# Fitting a minibinder to CheW

How can a small protein cover a surface where greasy side chains lie among charged ones and backbone groups need hydrogen-bond partners? Burying the greasy parts is favorable, but each polar group taken out of water needs compensation. This is the problem posed by a site on the chemotaxis protein CheW from Alicyclobacillus.

Target sequence: MAEQQIVVFSLAGEKYGVPVAQVESIERVMEITRVPRTLPFIKGVVNLRGQVVPVIDLRERFQFEAAEYTEDTRMVVVRVDDMVVGVVVDSVHDVRTIDSDAVEEPPSMVGGMHAAYLNGVYRSGEDLLVLVNLPKVLSEAEAKQLQEAELAVHGE

Starting minibinder, 68 residues: MTEEEIRGLSFSEVIEKFLENGYKVLIYDETDDPGYLYLKVLDKETDKTYEYRYDYKEKEAELIRELN

All structures and binding changes here come from computational prediction, and none is measured.

Residues belong to the binder unless marked as the target's. At the start, F11, S12, I15, E16 and L19 of the first helix cover a patch that includes target Q5, V20, V23 and V95. On the first strand, V25 and I27 form backbone hydrogen bonds with target V95 and H93. Loop residues D32 and Y56 reach target R28 and R49, respectively. Each trial modifies the best design so far, and its swaps carry forward only where stated.

## Trial 1

What happens with S12N in the first helix and D29M in the first strand?

Prediction: The modelled interface deteriorates sharply. S12 originally rests on target V20, while D29 grazes target R74. The variant cannot be placed reliably, so there are no new contacts to explain the loss.

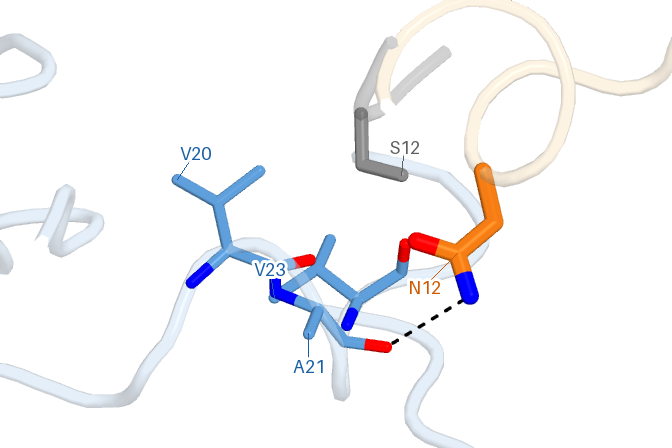
S12N near target V20, A21 and V23, with the old side chain gray, the new one orange and target residues blue. Dashes in these pictures mark polar contacts in a single prediction; some don't hold up in repeat predictions, and the text doesn't count them.

## Trial 2

How do Y36F, L37V and L39F, all in the second strand, affect the design?

Prediction: They are expected to reduce affinity greatly. The shorter valine gives up L37's light touch on target I26, and F11 loses target V23 and E24. Positions 36 and 39 make no lasting target contact before or after, so altered packing within the binder may contribute.

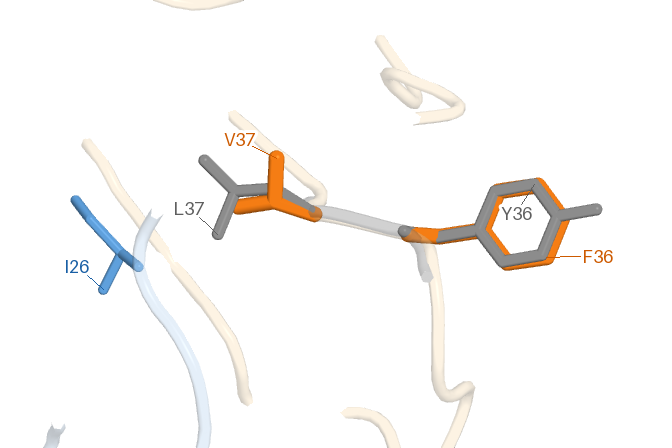
L37V and Y36F, with target I26.

## Trial 3

What follows from the helix swaps S12K and E16Y?

Prediction: The pair is predicted to weaken binding substantially. K12 keeps target V20, adding a hydrogen bond to the backbone of target A21 and a salt bridge with target E24. Y16 retains target Q5 and V20. However, F11 loses target E24 and I15 loses target V20, suggesting that the helix sits less well despite its new polar bonds.

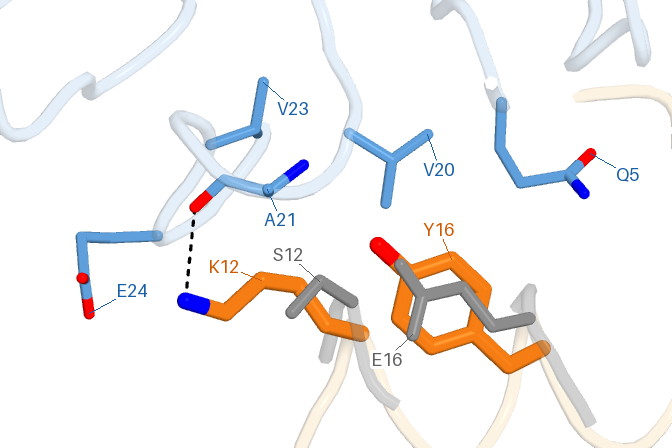
S12K and E16Y beside target Q5, V20, A21 and E24.

## Trial 4

What if first-strand I27H accompanies the loop swaps D32K and G35Y?

Prediction: Expected affinity falls steeply, and no dependable binding arrangement emerges. I27 had nestled against target I26 and V92 through V95, a partly greasy patch that may suit histidine poorly. D32K also puts a positive charge where aspartate lay against target R28. Either could hurt, as could replacing flexible G35 near target R49.

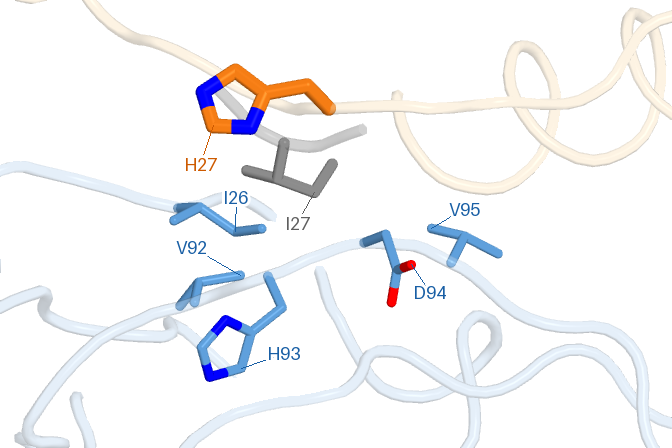
I27H with target I26 and V92 through V95.

## Trial 5

How does the first strand respond to I27M and E30I?

Prediction: These swaps are predicted to diminish binding severely. They alter both the side chain lying on target I26 and V92 and the residue whose backbone bonds to target R28. The variant's placement is too uncertain to show which matters more.

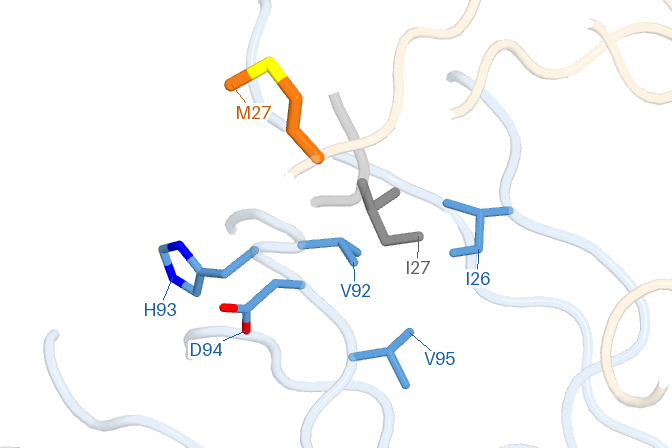
I27M alongside target I26, V92, H93 and V95.

## Trial 6

What comes of F11K in the helix with I27N and E30Y in the first strand?

Prediction: The modelled interface deteriorates badly, leaving no trustworthy pose. F11 had covered target V23, E24 and I26, with I27 also meeting target I26. Making both polar plausibly removes favorable hydrophobic burial, although E30Y may share the blame.

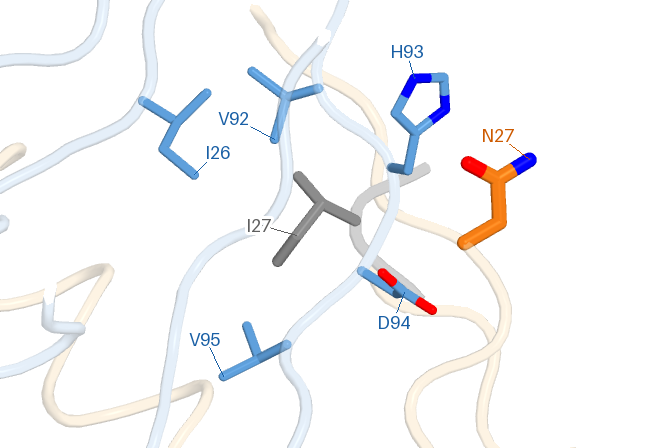
I27N with target I26 and V92 through V95, the variant laid onto the earlier pose.

## Trial 7

What about the conservative swaps F11Y in the helix and L26I and D29E in the first strand?

Prediction: A large drop in affinity is expected, and the binder's position becomes uncertain. L26 had only skimmed target H93 and D94, as D29 had target R74. Tyrosine's hydroxyl may be awkward to bury near target V23 and I26, but its effect is not isolated.

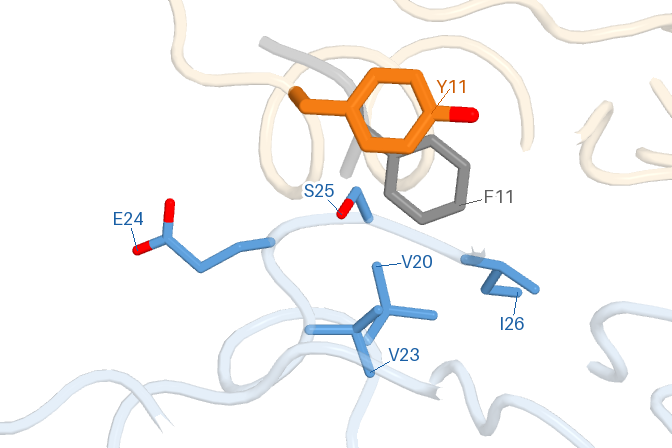
F11Y near target V23, E24, S25 and I26.

## Trial 8

How do V14T in the helix and E30P in the first strand fare?

Prediction: The modelled interface improves, and both swaps carry forward. Position 14 has no steady target partner in either form. P30 merely brushes target R28, giving up E30's backbone hydrogen bond, but D29 gains a salt bridge to that arginine and L37 settles on target I26. Proline's restricted backbone may help position these residues.

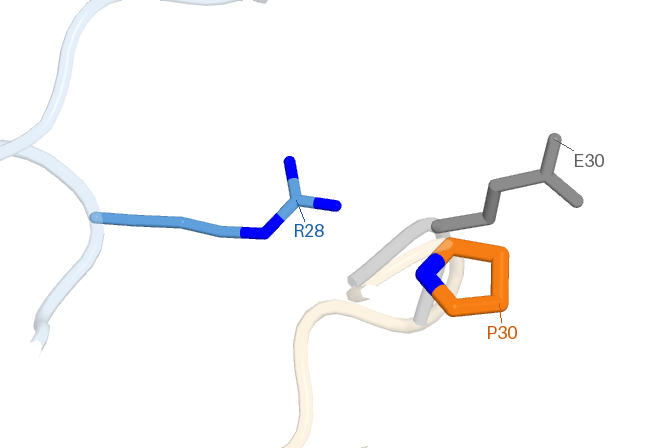
E30P beside target R28.

## Trial 9

What is the effect of V25L and I27M in the first strand?

Prediction: Together they are predicted to weaken binding greatly. L25 touches target V95 but lacks V25's backbone bond to it, while M27 loses I27's packing and its backbone bond to target H93. Y28 picks up target I26 and V92, apparently too little to offset the lost strand pairing and reduced contact with target R28.

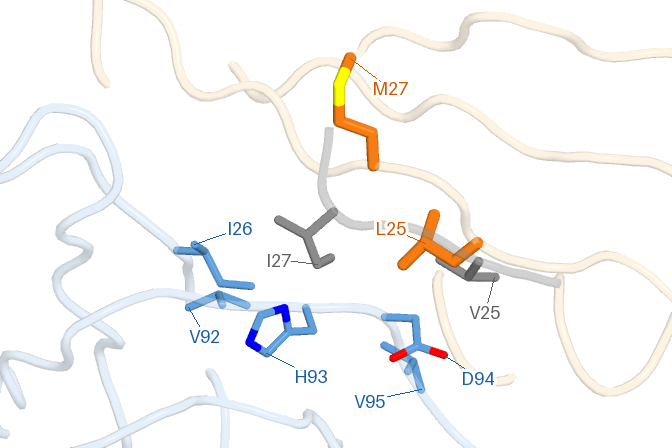
I27M and V25L with target I26 and V92 through V95.

## Trial 10

What if the helix takes S12K, I15L and L19A while the first strand takes I27D?

Prediction: This set is expected to reduce affinity sharply. K12 bonds to target A21 and E24, but positions 15 and 19 both lose target V95. D27 keeps none of isoleucine's contacts, perhaps because a carboxylate is costly to bury by target I26 and V92. Contacts from D29 and D32 to target R28 also disappear.

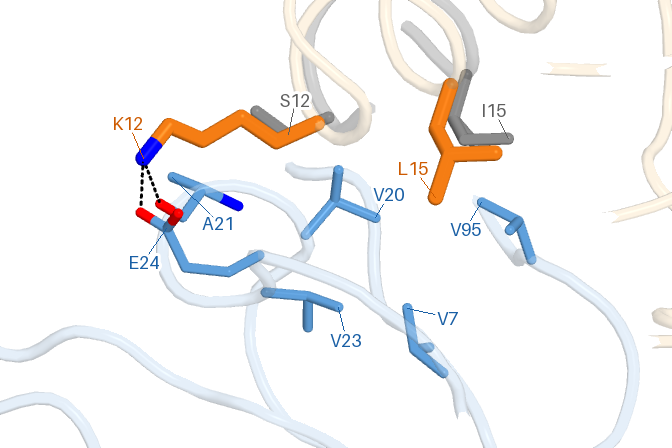
S12K and I15L near target V20, A21, E24 and V95.

## Trial 11

How does L19K in the helix combine with the loop swaps G35N, K44L and Y56F?

Prediction: Binding is predicted to diminish drastically, with no reliable placement. L19K puts a charge where leucine met target Q5 and V95. Y56F removes the hydroxyl that presumably bonds to the backbone of target I26. Both are likelier causes than the swaps at 35 and 44, which had little or no target contact.

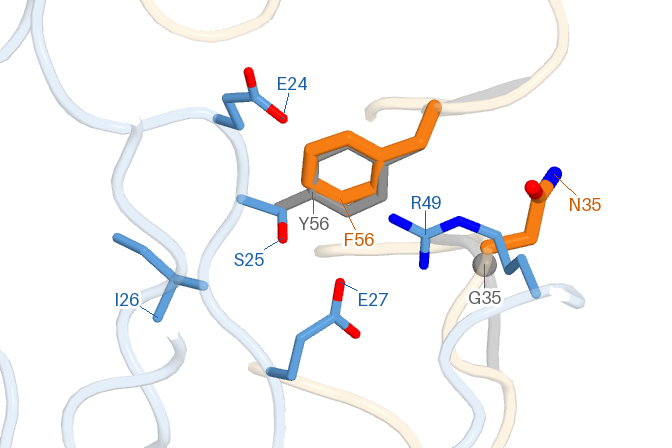
Y56F and G35N with target S25, I26 and R49, the variant superimposed on the earlier pose.

## Trial 12

What results from S12K and E16L in the helix plus Y28L in the first strand?

Prediction: The combination is expected to enhance affinity, and all three swaps stay. Where Y28 had no steady partner, L28 meets target V92, D94 and V95, a plausible fit for a branched hydrocarbon. K12 adds a bond to target A21's backbone, L16 adds target Q5 to V20, and P30 gains target E27, R28 and R74. I27 loses target I26 and V92, suggesting that position 28 takes over part of its role.

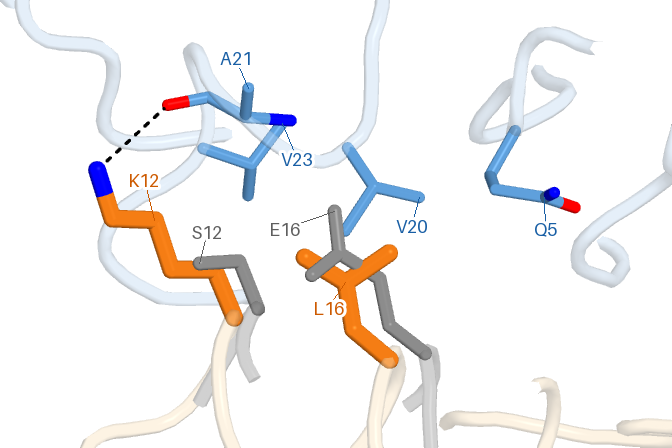
S12K and E16L beside target Q5, V20, A21 and V23.

## Trial 13

What happens when the helix reversal K12S joins first-strand L28M and P30Q?

Prediction: The modelled interface deteriorates markedly. S12 loses the bond to target A21, and M28 trades target V92 for target I26. Q30 hydrogen-bonds to target E27 and R28 but gives up proline's packing against target I26, R28 and R74. The new polar bonds seem insufficient to cover the losses.

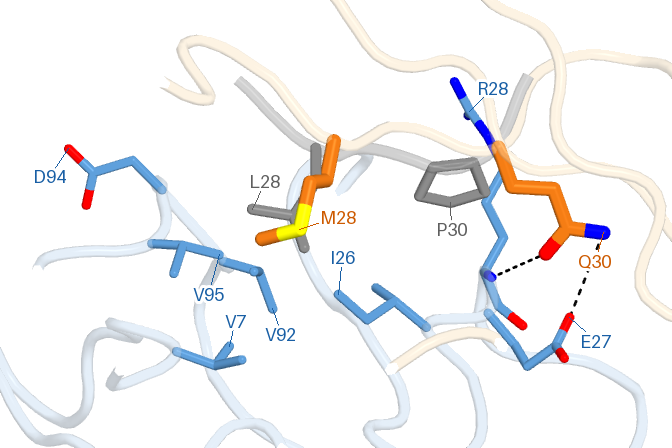
L28M and P30Q with target I26, E27, R28, V92, D94 and V95.

## Trial 14

How do T14A in the helix, L28Y in the first strand and A61S in the fourth strand play out?

Prediction: Much weaker binding is predicted. Y28 loses leucine's hold on target V92, D94 and V95, and P30's packing against target E27 and R28 goes, although I27 regains target V92 and H93. Positions 14 and 61 lack steady target contacts, making L28Y the leading suspect.

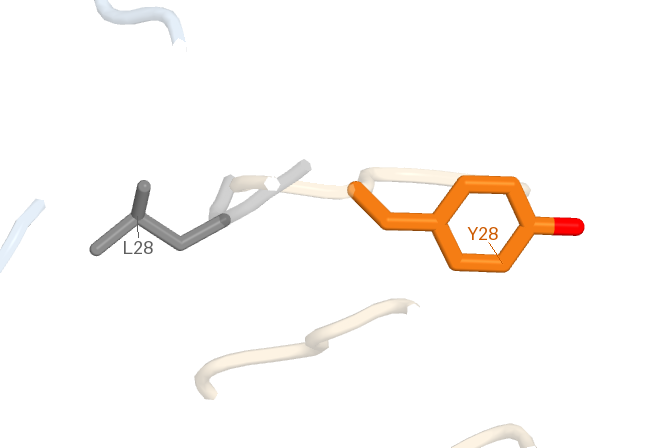
L28Y, with the old binder laid onto the new pose and no target residue drawn.

## Trial 15

What do the strand swaps L28R and L37R do alongside Y56I in a loop?

Prediction: They are expected to reduce affinity heavily. The binder adopts a different pose in which all three positions lose their partners. Arginine probably suits the hydrophobic target V92, V95 and I26 poorly, while isoleucine's side chain cannot replace Y56's hydrogen bond.

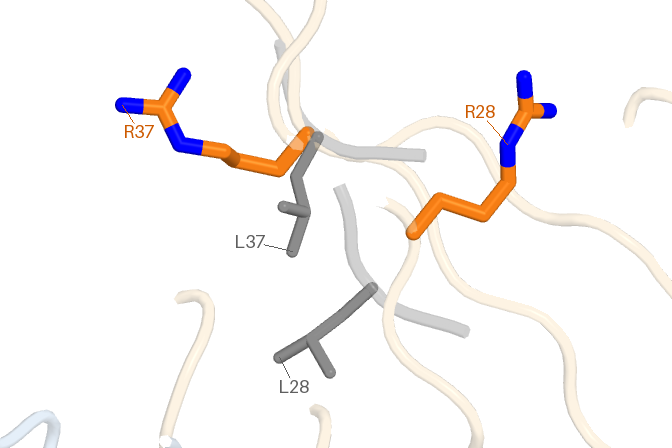
L28R and L37R, with the old binder superimposed on the new pose and no target residue drawn.

## Trial 16

What follows from helix swaps I15L and L19A, first-strand I27M and loop swap P34H?

Prediction: This group is predicted to strengthen binding and is kept. P34 had no lasting contact, whereas H34 lies against target E27, R28, M30 and L48. It hydrogen-bonds to target E27 and, through its backbone, to target R49. D29 also regains its salt bridge with target R28. The other swapped positions keep their partners, with 27 only grazing target H93, so histidine's polar ring is the likeliest contributor, though it is not tested alone.

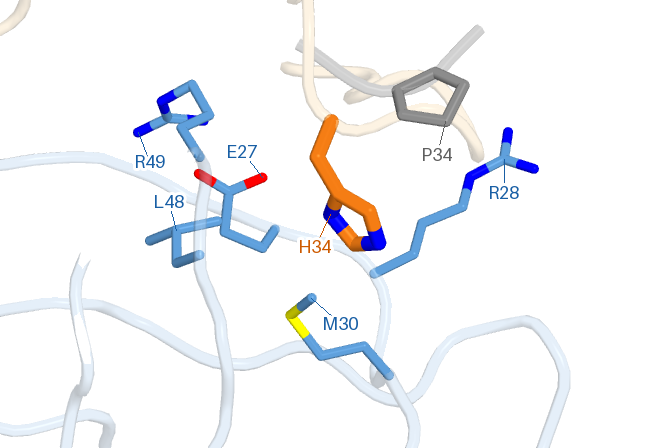
P34H with target E27, R28, M30, L48 and R49.

## Trial 17

How does the design take L16K in the helix with H34P and Y56L in the loops?

Prediction: The modelled interface deteriorates greatly. P34 loses all of histidine's contacts. L56 keeps target S25 but loses target R49 and the bond to target I26. K16 exchanges its packing for a backbone bond to target Q5, and F11 loses target V23 through S25, suggesting a widespread disturbance.

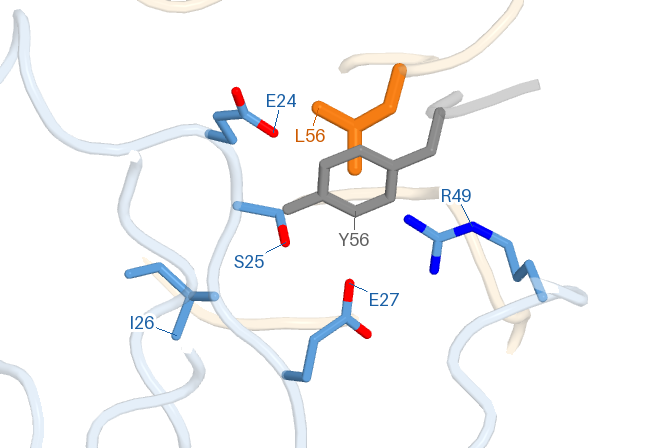
Y56L near target S25, I26 and R49.

## Trial 18

What is the effect of strand swaps K24F, P30E and K59D with loop swap H34P?

Prediction: They are predicted to diminish binding substantially. F24 removes a positive charge near target R96 but scarcely reaches target V95, and position 59 remains without a partner. E30 only skims target R28, and P34 again loses histidine's network. These losses probably outweigh any relief from repulsion.

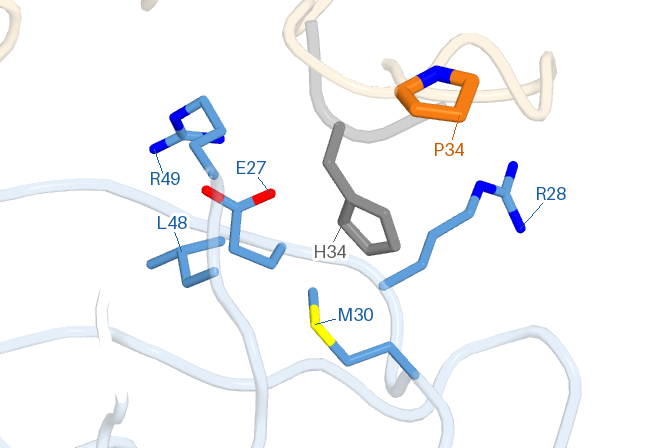
H34P with target E27, R28, M30, L48 and R49.

## What this target wants

The best design overall comes from trial 16, with a confidently modelled interface and much higher expected affinity than the start. It carries S12K, V14T, I15L, E16L, L19A, I27M, Y28L, E30P and P34H.

Final sequence: MTEEEIRGLSFKETLLKFAENGYKVLMLDPTDDHGYLYLKVLDKETDKTYEYRYDYKEKEAELIRELN

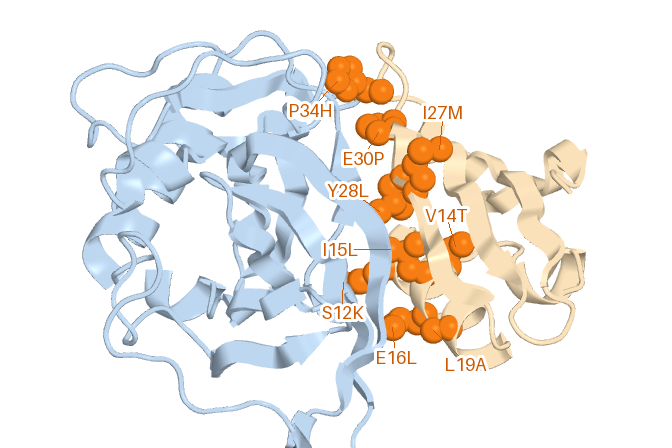
The final complex, with the target pale blue, the binder pale orange and side chains that differ from the start as orange spheres.

The predictions favor a largely hydrophobic helix face, with F11 over target V23 through I26 and leucines at 15 and 16 around target V20. K12 adds polar bonds to target A21 and E24, though it appears in losing combinations too.

Along the first strand, they favor V25's backbone pairing with target V95, leucine at 28 and proline at 30, with acidic D29 and D32 facing target R28. Methionine at 27 appears tolerable once that position has little packing to do. Elsewhere, they favor L37 against target I26 and rings that both pack and hydrogen-bond: H34 by target E27, and Y56 by target S25, I26 and R49.

The predictions disfavor combinations that place charges at hydrophobic positions 11, 19, 27, 28 or 37, disrupt V25's pairing, or replace H34 or Y56. Because every trial combines swaps, these preferences for individual positions remain inferences.